The target is a DUF148 domain-containing protein from the roundworm *Ascaris lumbricoides*, and the chain shown may be only one domain of it. The binder is a nanobody, a single antibody domain that reaches its target mainly through three loops, CDR1, CDR2 and CDR3. Every structure and every outcome described here is computed; nothing has been measured at the bench, so whether any of these designs really binds is unknown. Residue numbers simply count along each chain.

Target sequence: MIESLNEAISQSSLSTEAKDAFNHLDEIASDQSQTFGDEMQKIASYMQSLPDETRQEMHEFAVNTIKSAIHNDN

Starting binder sequence: EVQLQASGGGLVQAGGSLRLSCAASGSIAIAIRVAWYRQSPGKERELVAKSTIKRTFYADSVKGRFTISNDAAKNTVDLQMNSLKPEDTAVYYCNALLWIPGPGGTYFPDVWGQGTQVTVSS

Computed backbone of the complex, before any changes:
């Protein structure tokens, strides 16, 4: 799932801004020295700081990825 | 509400192997990161393995013996545990920071599952 998402992002038509945003989420999640509360706060704050257009683009990508995963169980 | 469930625990001899699975009940969600923790009696939970979008991390005590991986067919995140030692005896918990698409567009719950007991006999 995590490696699959990384490949899907790199092969996508996502804007440079959206791809950079996913990389930043990965950087936040990769920090081994943070508490769970710190991680959630940083992710939430970062997502809120993004332009609405970028955040919407990322959301649409996530919805489409989930829809593809559901349909592949045939 | 999405809930996680860890399974696959049991009793095994030292040197043996177990595969734990972490499944989400309800809809499939995107995981920003997934982690396995363990807790022995009288101790704090400790990180065992973590997987993010691009990276994986392991505690030094399990590196080379445990592997975190996705099973897309089962929609689970698994922990393959090889070369088990008595000190690996603990309750193992899975934990995930999820992205759940919805009207708000920014819902990222940090969810925990009930643990699964792993007991390694000498």
């Amino acid at each position: 799932m995590i490696e699959s998402l990384n490949e899907a992002i790199s092969q996508s038509s996502l804007s440079t801004e959206a791809k950079d945003a996913f990389n930043h989420l990965d950087e936040i999640a990769s920090d081994q020295s943070q508490t769970f509360g710190d991680e959630m706060q940083k992710i939430a704050s970062y997502m809120q700081s993004l332009p609405d257009e970028t955040r919407q683009e990322m959301h649409e990508f996530a919805v489409n990825t989930i829809k593809s995963a559901i349909h592949n169980d045939n | 509400e999405v809930q996680l469930q860890a399974s696959g625990g049991g009793l095994v001899q030292a040197g043996g192997s177990l595969r734990l699975s972490c499944a989400a009940s309800g809809s499939i969600a995107i995981a920003i990161r997934v982690a396995w923790y363990r807790q022995s009696p009288g101790k704090e939970r400790e990180l065992v393995a973590k997987s993010t979008i691009k990276r994986t991390f392991y505690a030094d005590s399990v590196k080379g013996r445990f592997t975190i991986s996705n099973d897309a067919a089962k929609n689970t995140v698994d922990l393959q545990m090889n070369s088990l030692k008595p000190e690996d005896t603990a309750v193992y918990y899975c934990n995930a920071l999820l992205w759940i698409p919805g009207p708000g567009g920014t819902y990222f719950p940090d969810v925990w599952g009930q643990g699964t007991q792993v007991t390694v006999s000498s």

The site on the target is mostly helical. Its middle is greasy, with Leu5, Phe22, Ile43, Met47, Ala62 and Ile66 among the exposed side chains. Around that lie polar and charged residues: Asn23 and Asp26 on one side, Glu39 on another, and His59 near the end of a helix. The target's first three residues, Met1 to Glu3, form a short strand at the edge. Each trial below alters the working design, which is the best version so far, and is compared with it.

Trial 1 is R33E, in CDR1. Swapping in R33E is predicted to leave the nanobody a weaker binder of the target. In the working design, Arg33 forms a salt bridge with the target's Glu39 and lies against Ala29. The model cannot place the glutamate variant reliably, so its new contacts are unknown. A likely reason for the loss is charge: an acid now faces an acid. The arginine stays.

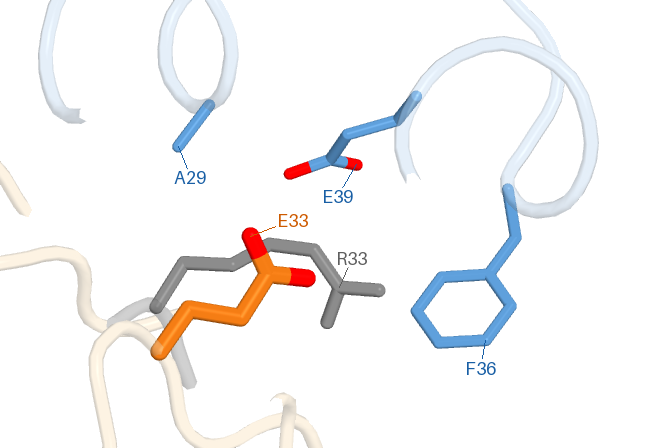
Close-up of R33E, with the old side chain in gray, the new one in orange, and the target's Ala29, Phe36 and Glu39 in blue. In every panel, a dashed line is a polar contact in that particular model; the description keeps to bonds found in a majority of the models.

Trial 2 is G102S+F108W, both in CDR3. Introducing this pair into the binder is predicted to leave its affinity for the target about unchanged. Gly102 loses its backbone hydrogen bond to the target's His59, and Ser102 finds no steady partner. Trp108 still covers Ile43 and Met47, as Phe108 does, while the binder's Asp110 loses its contact with Met40. Perhaps one large aromatic ring simply serves as well as another at 108. Neither change is carried forward.

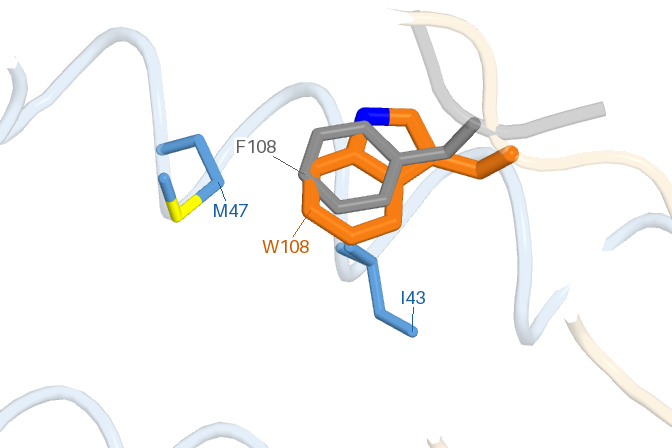
Close-up of F108W, with the target's Ile43 and Met47.

Trial 3 is T52H, in CDR2. The T52H variant's affinity probably sinks far below that of the working design. Thr52 is a small side chain that hydrogen-bonds to the target's Asp26 and rests on Ala29. With histidine there, the model no longer settles on a trustworthy pose, so no replacement contacts can be read. Histidine's bulk may be too much for a spot that threonine fills. The threonine is kept.

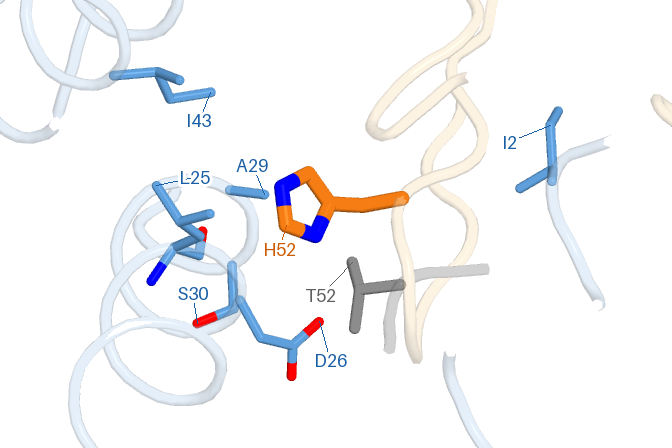
Close-up of T52H, with the target's Ile2, Leu25, Asp26, Ala29, Ser30 and Ile43.

Trial 4 is K54Y, also in CDR2. Swapping in K54Y is predicted to leave the nanobody a stronger binder of the target. Lys54 hydrogen-bonds to Asn23, lies against Asp26, and makes a backbone hydrogen bond to Asp26. Tyr54 keeps the backbone bond and gives up the one to Asn23, but spreads over Asn6, Asn23 and Asp26. The broad aromatic ring probably covers more of the surface than lysine's slim chain. Elsewhere, Leu97 gains Met40, while Arg33, Pro101 and Asp110 each lose a packing contact. K54Y joins the working design.

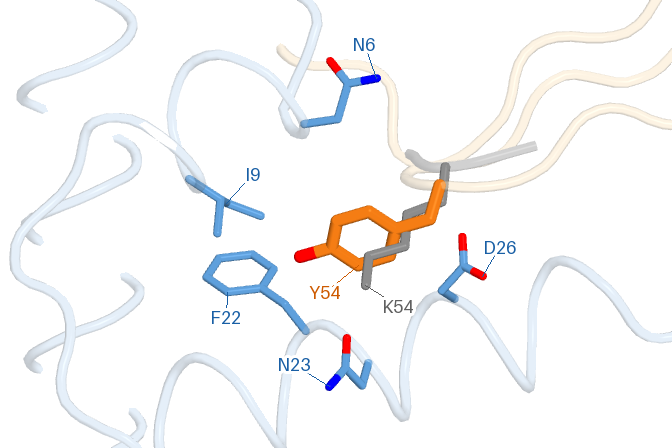
Close-up of K54Y, with the target's Asn6, Ile9, Phe22, Asn23 and Asp26.

Trial 5 is I53Q+P101V, one change in CDR2 and one in CDR3. Introducing the pair into the binder is predicted to decrease its affinity for the target by a large margin. Ile53 packs on Leu5 and Asp26 and makes a backbone hydrogen bond to Asp26. Gln53 gains several hydrogen bonds, to Ser4, to the backbone of Leu5 and Asn6, and from its own backbone to Asn6, yet the design fares much worse. Val101 touches only Val63, where Pro101 also reaches Ala62 and Ile66. Putting a polar side chain among greasy neighbors may be part of the cost, but the two changes cannot be separated. Both are dropped.

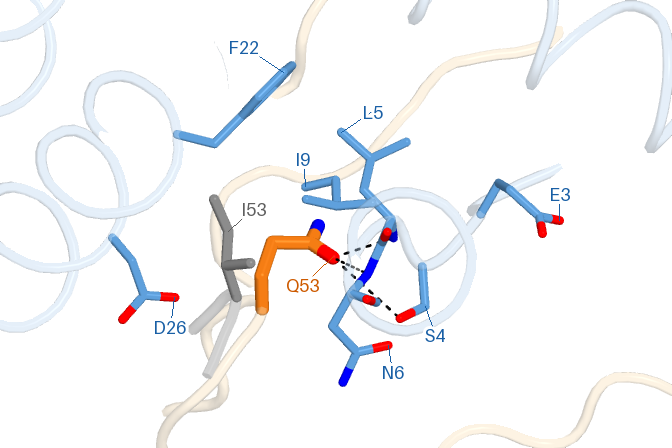
Close-up of I53Q, with the target's Glu3, Ser4, Leu5, Asn6, Ile9, Phe22 and Asp26.

Trial 6 is I53L, at the same CDR2 position. The I53L variant's affinity probably sinks below that of the working design. Leu53 keeps the contacts with Leu5 and Asp26, keeps the backbone hydrogen bond, and even adds Phe22. Farther off, Arg33 trades its contact with Ala29 for one with Glu39, and Leu97 lets go of Met40. The local contacts do not explain the loss. Ile53 remains.

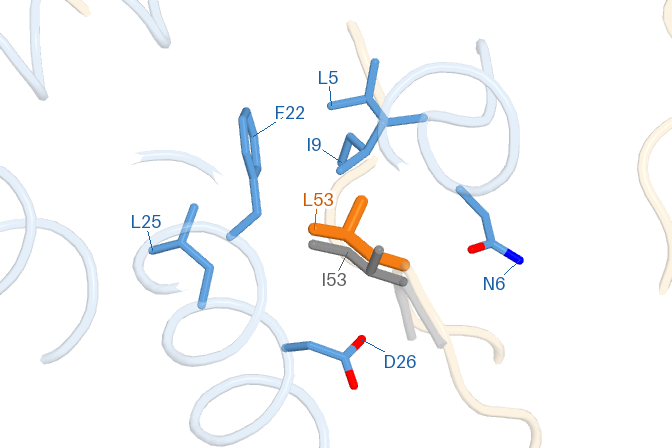
Close-up of I53L, with the target's Leu5, Asn6, Ile9, Phe22, Leu25 and Asp26.

Trial 7 is I32F, in CDR1. Swapping in I32F is predicted to leave the nanobody a far weaker binder of the target. Ile32 sits lightly near Leu5, Leu25, Ala29 and Ile43. Phe32 presses more firmly on Phe22 and Leu25, so a count of touching neighbors would mislead here. The larger ring may be too big for the space between the two proteins. The isoleucine is retained.

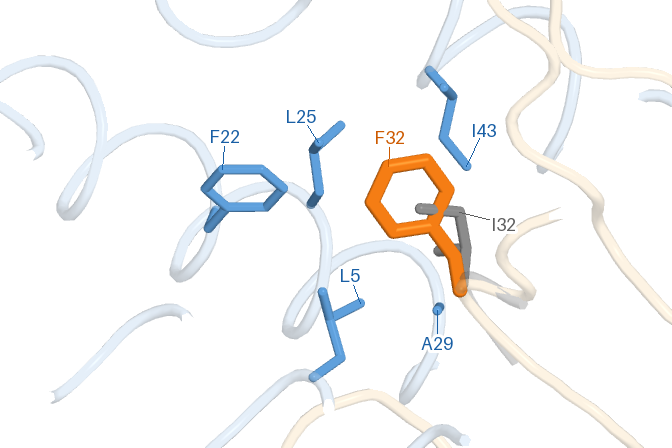
Close-up of I32F, with the target's Leu5, Phe22, Leu25, Ala29 and Ile43.

Trial 8 is I30L, two positions earlier in CDR1. Introducing I30L into the binder is predicted to increase its affinity for the target. Ile30 already lies in a greasy patch made by Leu5, Ala62, Thr65 and Ile66. Leu30 keeps all four contacts and adds Glu3, and the binder's Asn75 gains a backbone-to-backbone hydrogen bond with Ile2. Leucine is as greasy as isoleucine but differently shaped, and that shape may suit the patch better. I30L is carried forward alongside Tyr54.

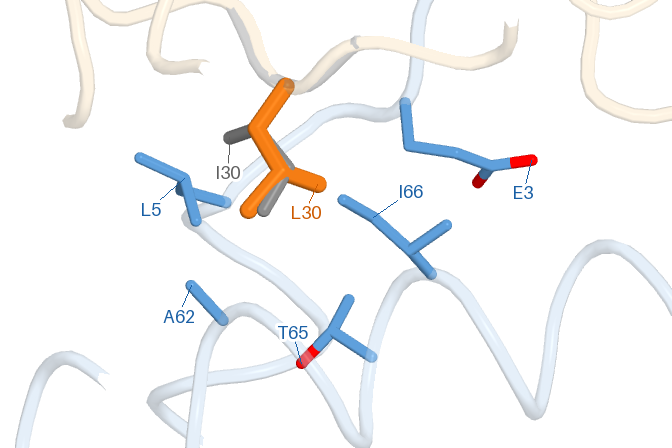
Close-up of I30L, with the target's Glu3, Leu5, Ala62, Thr65 and Ile66.

Trial 9 is A29S, in the binder's CDR1 and not to be confused with the target's own Ala29. The A29S variant's affinity probably stays about level with that of the working design. The binder's Ala29 pairs with the target's Met1 and Glu3 through backbone hydrogen bonds, and Ser29 keeps both. Because the backbone does this work, a small change of side chain may matter little. Ile28 gains a contact with Ala69, without visible benefit. The alanine stays.

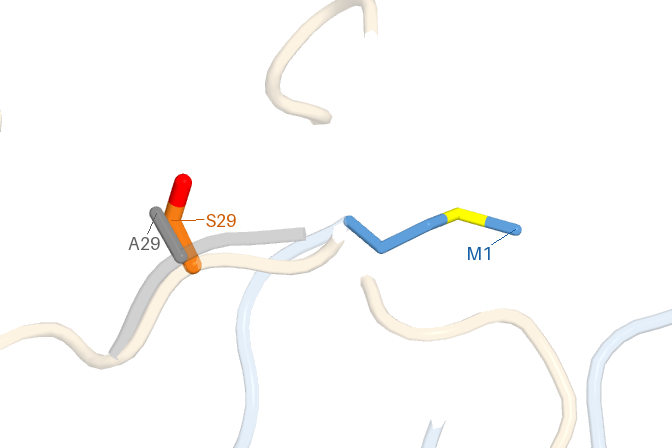
Close-up of A29S, with the target's Met1.

Trial 10 is Y54K, which restores the original lysine in CDR2, now with Leu30 present. Swapping in Y54K is predicted to leave the nanobody a weaker binder of the target. Lysine recovers its hydrogen bond to Asn23 and keeps the backbone bond to Asp26, but loses the tyrosine's cover over Asn6. At the edge, the binder's Ala24 loses a backbone hydrogen bond with Met1, and Ile28 lets go of Met1 and Ile66 while gaining Ala69. The result agrees with trial 4, and again the aromatic surface seems worth more than lysine's hydrogen bond. Tyr54 is kept.

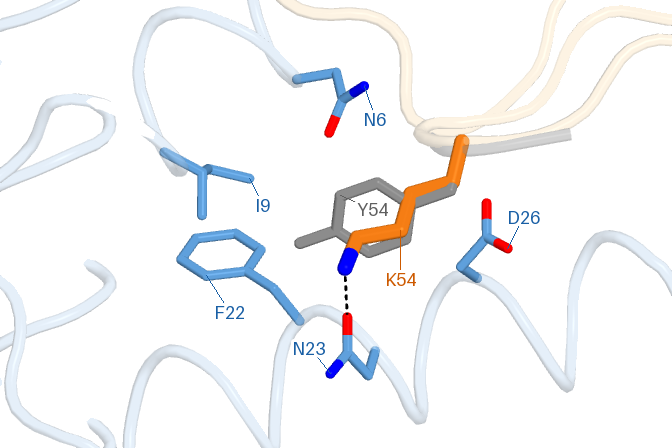
Close-up of Y54K, with the target's Asn6, Ile9, Phe22, Asn23 and Asp26.

Trial 11 is Y54P, at that same position. Introducing Y54P into the binder is predicted to decrease its affinity for the target greatly. Tyr54 covers Asn6, Asn23 and Asp26, but the proline variant has no dependable modelled pose, so nothing firm can be said about what replaces those contacts. Proline is smaller and has no aromatic ring, which may account for part of the loss. Tyr54 stays in place.

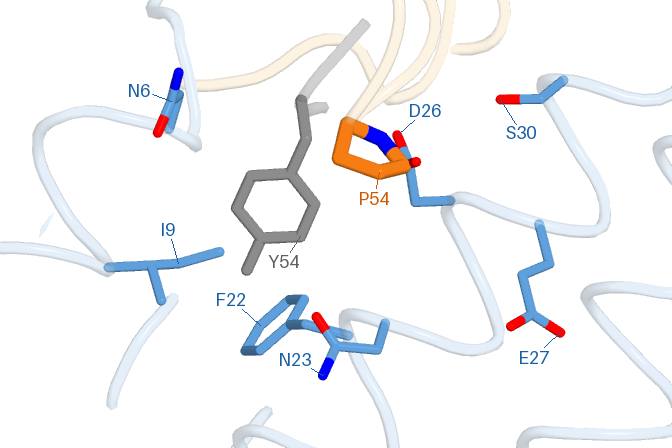
Close-up of Y54P, the variant laid onto the earlier design's pose, with the target's Asn6, Ile9, Phe22, Asn23, Asp26, Glu27 and Ser30.

Trial 12 is R33L, back in CDR1. The R33L variant's affinity probably sinks far below that of the working design. Leu33 packs on Phe36, Glu39, Met40 and Ile43, but the salt bridge from position 33 to Glu39 is gone and the whole binder shifts. Lys50 takes up a salt bridge with Glu39 instead, while Ala24 and Ile28 lose their hold on Met1. Together with trial 1, this suggests that a positive charge matters at 33. Arg33 is retained.

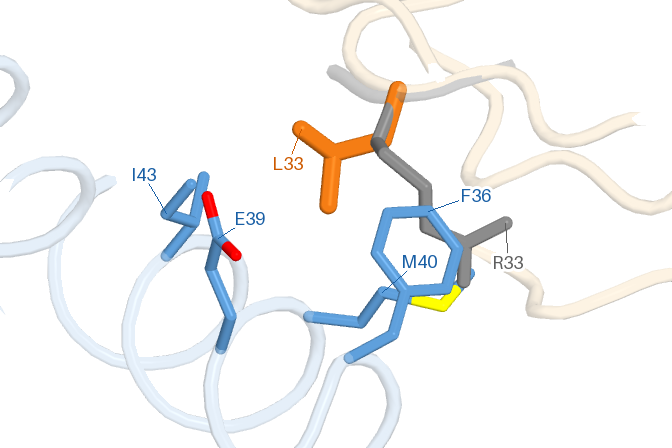
Close-up of R33L, the old binder laid onto the new pose, with the target's Phe36, Glu39, Met40 and Ile43.

Trial 13 is K50R, in CDR2. Swapping in K50R is predicted to leave the nanobody a weaker binder of the target. Lys50 reaches the backbone of the target's Ala29 with a hydrogen bond from its side chain. Arg50 keeps that bond and adds a salt bridge with Glu39 and a contact with Gln32. Away from the change, Asn70 loses its hydrogen bond to Ser4. The gains at position 50 leave the poorer result unexplained. The lysine is kept.

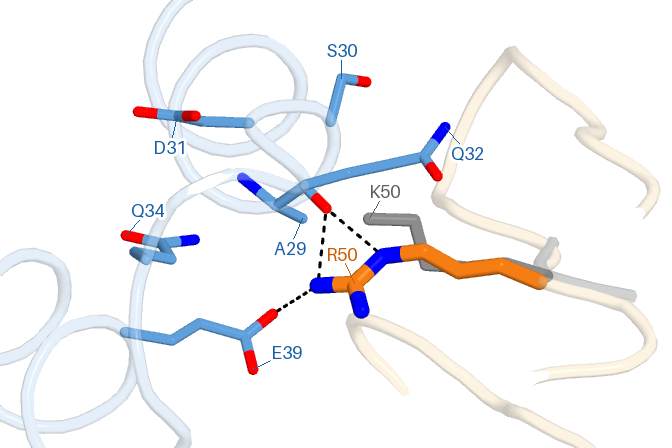
Close-up of K50R, with the target's Ala29, Ser30, Asp31, Gln32, Gln34 and Glu39.

Trial 14 is G102D+T106D, both in CDR3. Introducing the pair into the binder is predicted to increase its affinity for the target. Before the change, Gly102 and Thr106 both lie only loosely near His59. Asp102 remains a loose neighbor, whereas Asp106 hydrogen-bonds to His59 and packs against it. An acid beside a histidine, which can carry positive charge, is a plausible source of the gain. Ile28 also gains Ala69, and Val34 gains Ile2. No variant tests either aspartate alone, so the credit is shared. Both enter the working design.

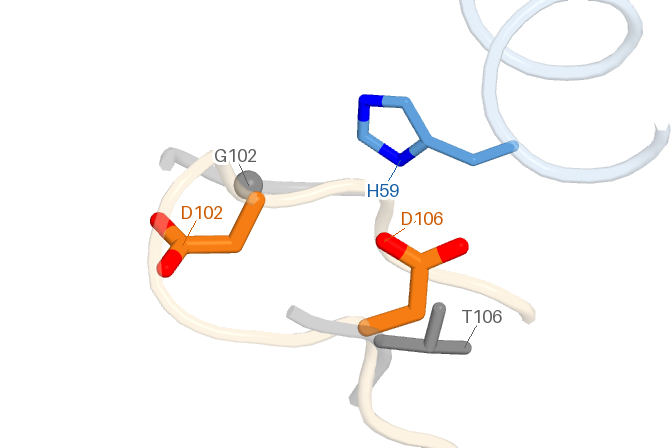
Close-up of G102D and T106D, with the target's His59.

Trial 15 is L30I+Y54R, in CDR1 and CDR2. The double variant's affinity probably sinks below that of the working design. Ile30 gives up Glu3 and Leu5, keeping Ala62, Thr65 and Ile66. Arg54 hydrogen-bonds to Asn23 and keeps the backbone bond to Asp26, but no longer covers Asn6. The binder's Ala29 also loses its backbone bond with Met1. Less greasy and aromatic cover may be to blame, though the share of each change is unknown. Leu30 and Tyr54 stay.

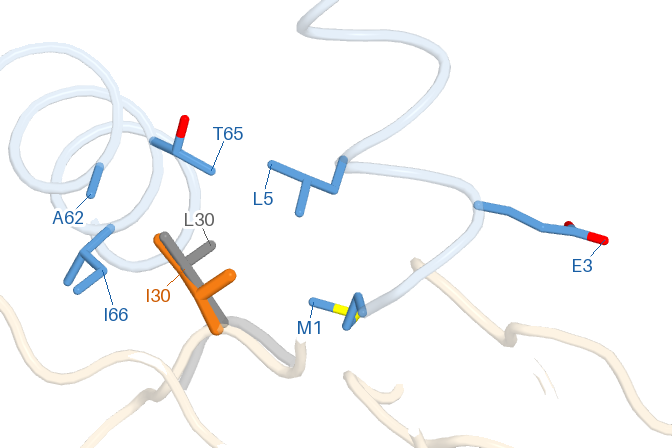
Close-up of L30I, with the target's Met1, Glu3, Leu5, Ala62, Thr65 and Ile66.

Trial 16 is K50Q, in CDR2. Swapping in K50Q is predicted to leave the nanobody a weaker binder of the target. Gln50 only hovers near Ala29, Ser30 and Gln32, and the hydrogen bond to the backbone of Ala29 disappears. Thr52 gains a hydrogen bond to Ser30, which does not make up the difference. Glutamine is shorter than lysine and uncharged, so it may simply reach less well. Lys50 remains.

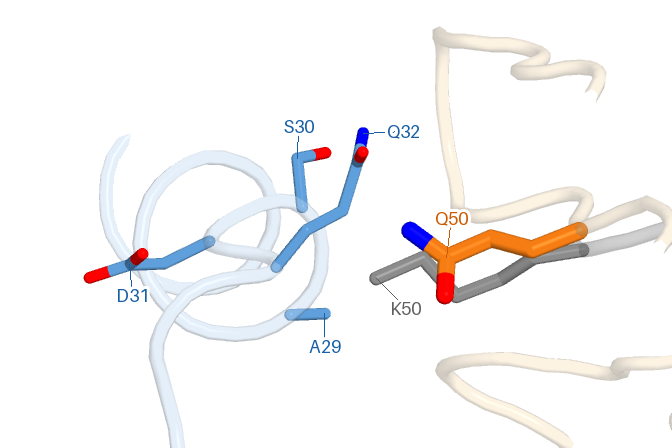
Close-up of K50Q, with the target's Ala29, Ser30, Asp31 and Gln32.

The best design overall is therefore the one that stands after trial 14, carrying I30L, K54Y, G102D and T106D. It is predicted to bind far more strongly than the starting nanobody, and its modelled interface is a confident one.

Final binder sequence: EVQLQASGGGLVQAGGSLRLSCAASGSIALAIRVAWYRQSPGKERELVAKSTIYRTFYADSVKGRFTISNDAAKNTVDLQMNSLKPEDTAVYYCNALLWIPDPGGDYFPDVWGQGTQVTVSS

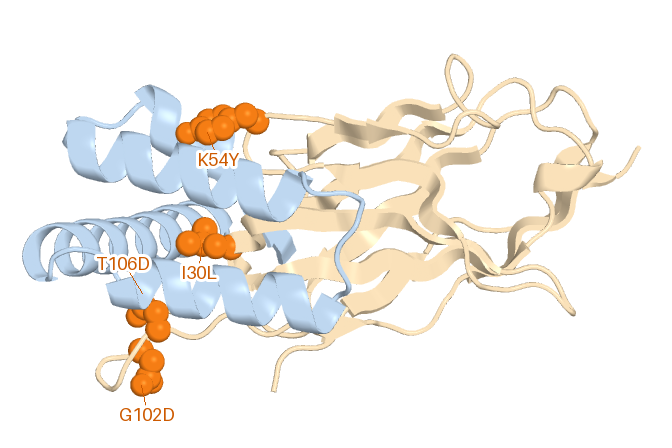
The whole final complex, with the target in pale blue, the binder in pale orange, and the side chains that differ from the start as orange spheres.

What does this target want from a binder? The predictions favor a positive charge at position 33, facing Glu39: both the acidic and the greasy replacement do worse. At position 50 they favor lysine itself, since neither arginine nor glutamine matches it. At position 54 they favor tyrosine, whose ring covers Asn6, Asn23 and Asp26; lysine does worse there, proline much worse, and arginine also loses, though only in company with L30I.

The greasy center is particular about shape. Leucine is favored at 30, isoleucine at 53 and 32, and the small threonine at 52. Enlarging 32 to phenylalanine or 52 to histidine is costly. Glutamine at 53 looks unwise, though it was tried only together with P101V. Near His59, the aspartates at 102 and 106 help as a pair, and the contacts point to 106 without proving it. Position 108 seems to accept either phenylalanine or tryptophan, judged only alongside G102S, and position 29 accepts alanine or serine.

Other residues, such as Trp99 in the greasy center and Arg55 with its salt bridge to Asp26, appear to carry contacts but are never varied, so their worth is untested. The broader lesson is to avoid judging a change by its tally of new contacts: I53Q, I32F and K50R all gain some and are still predicted to bind less well.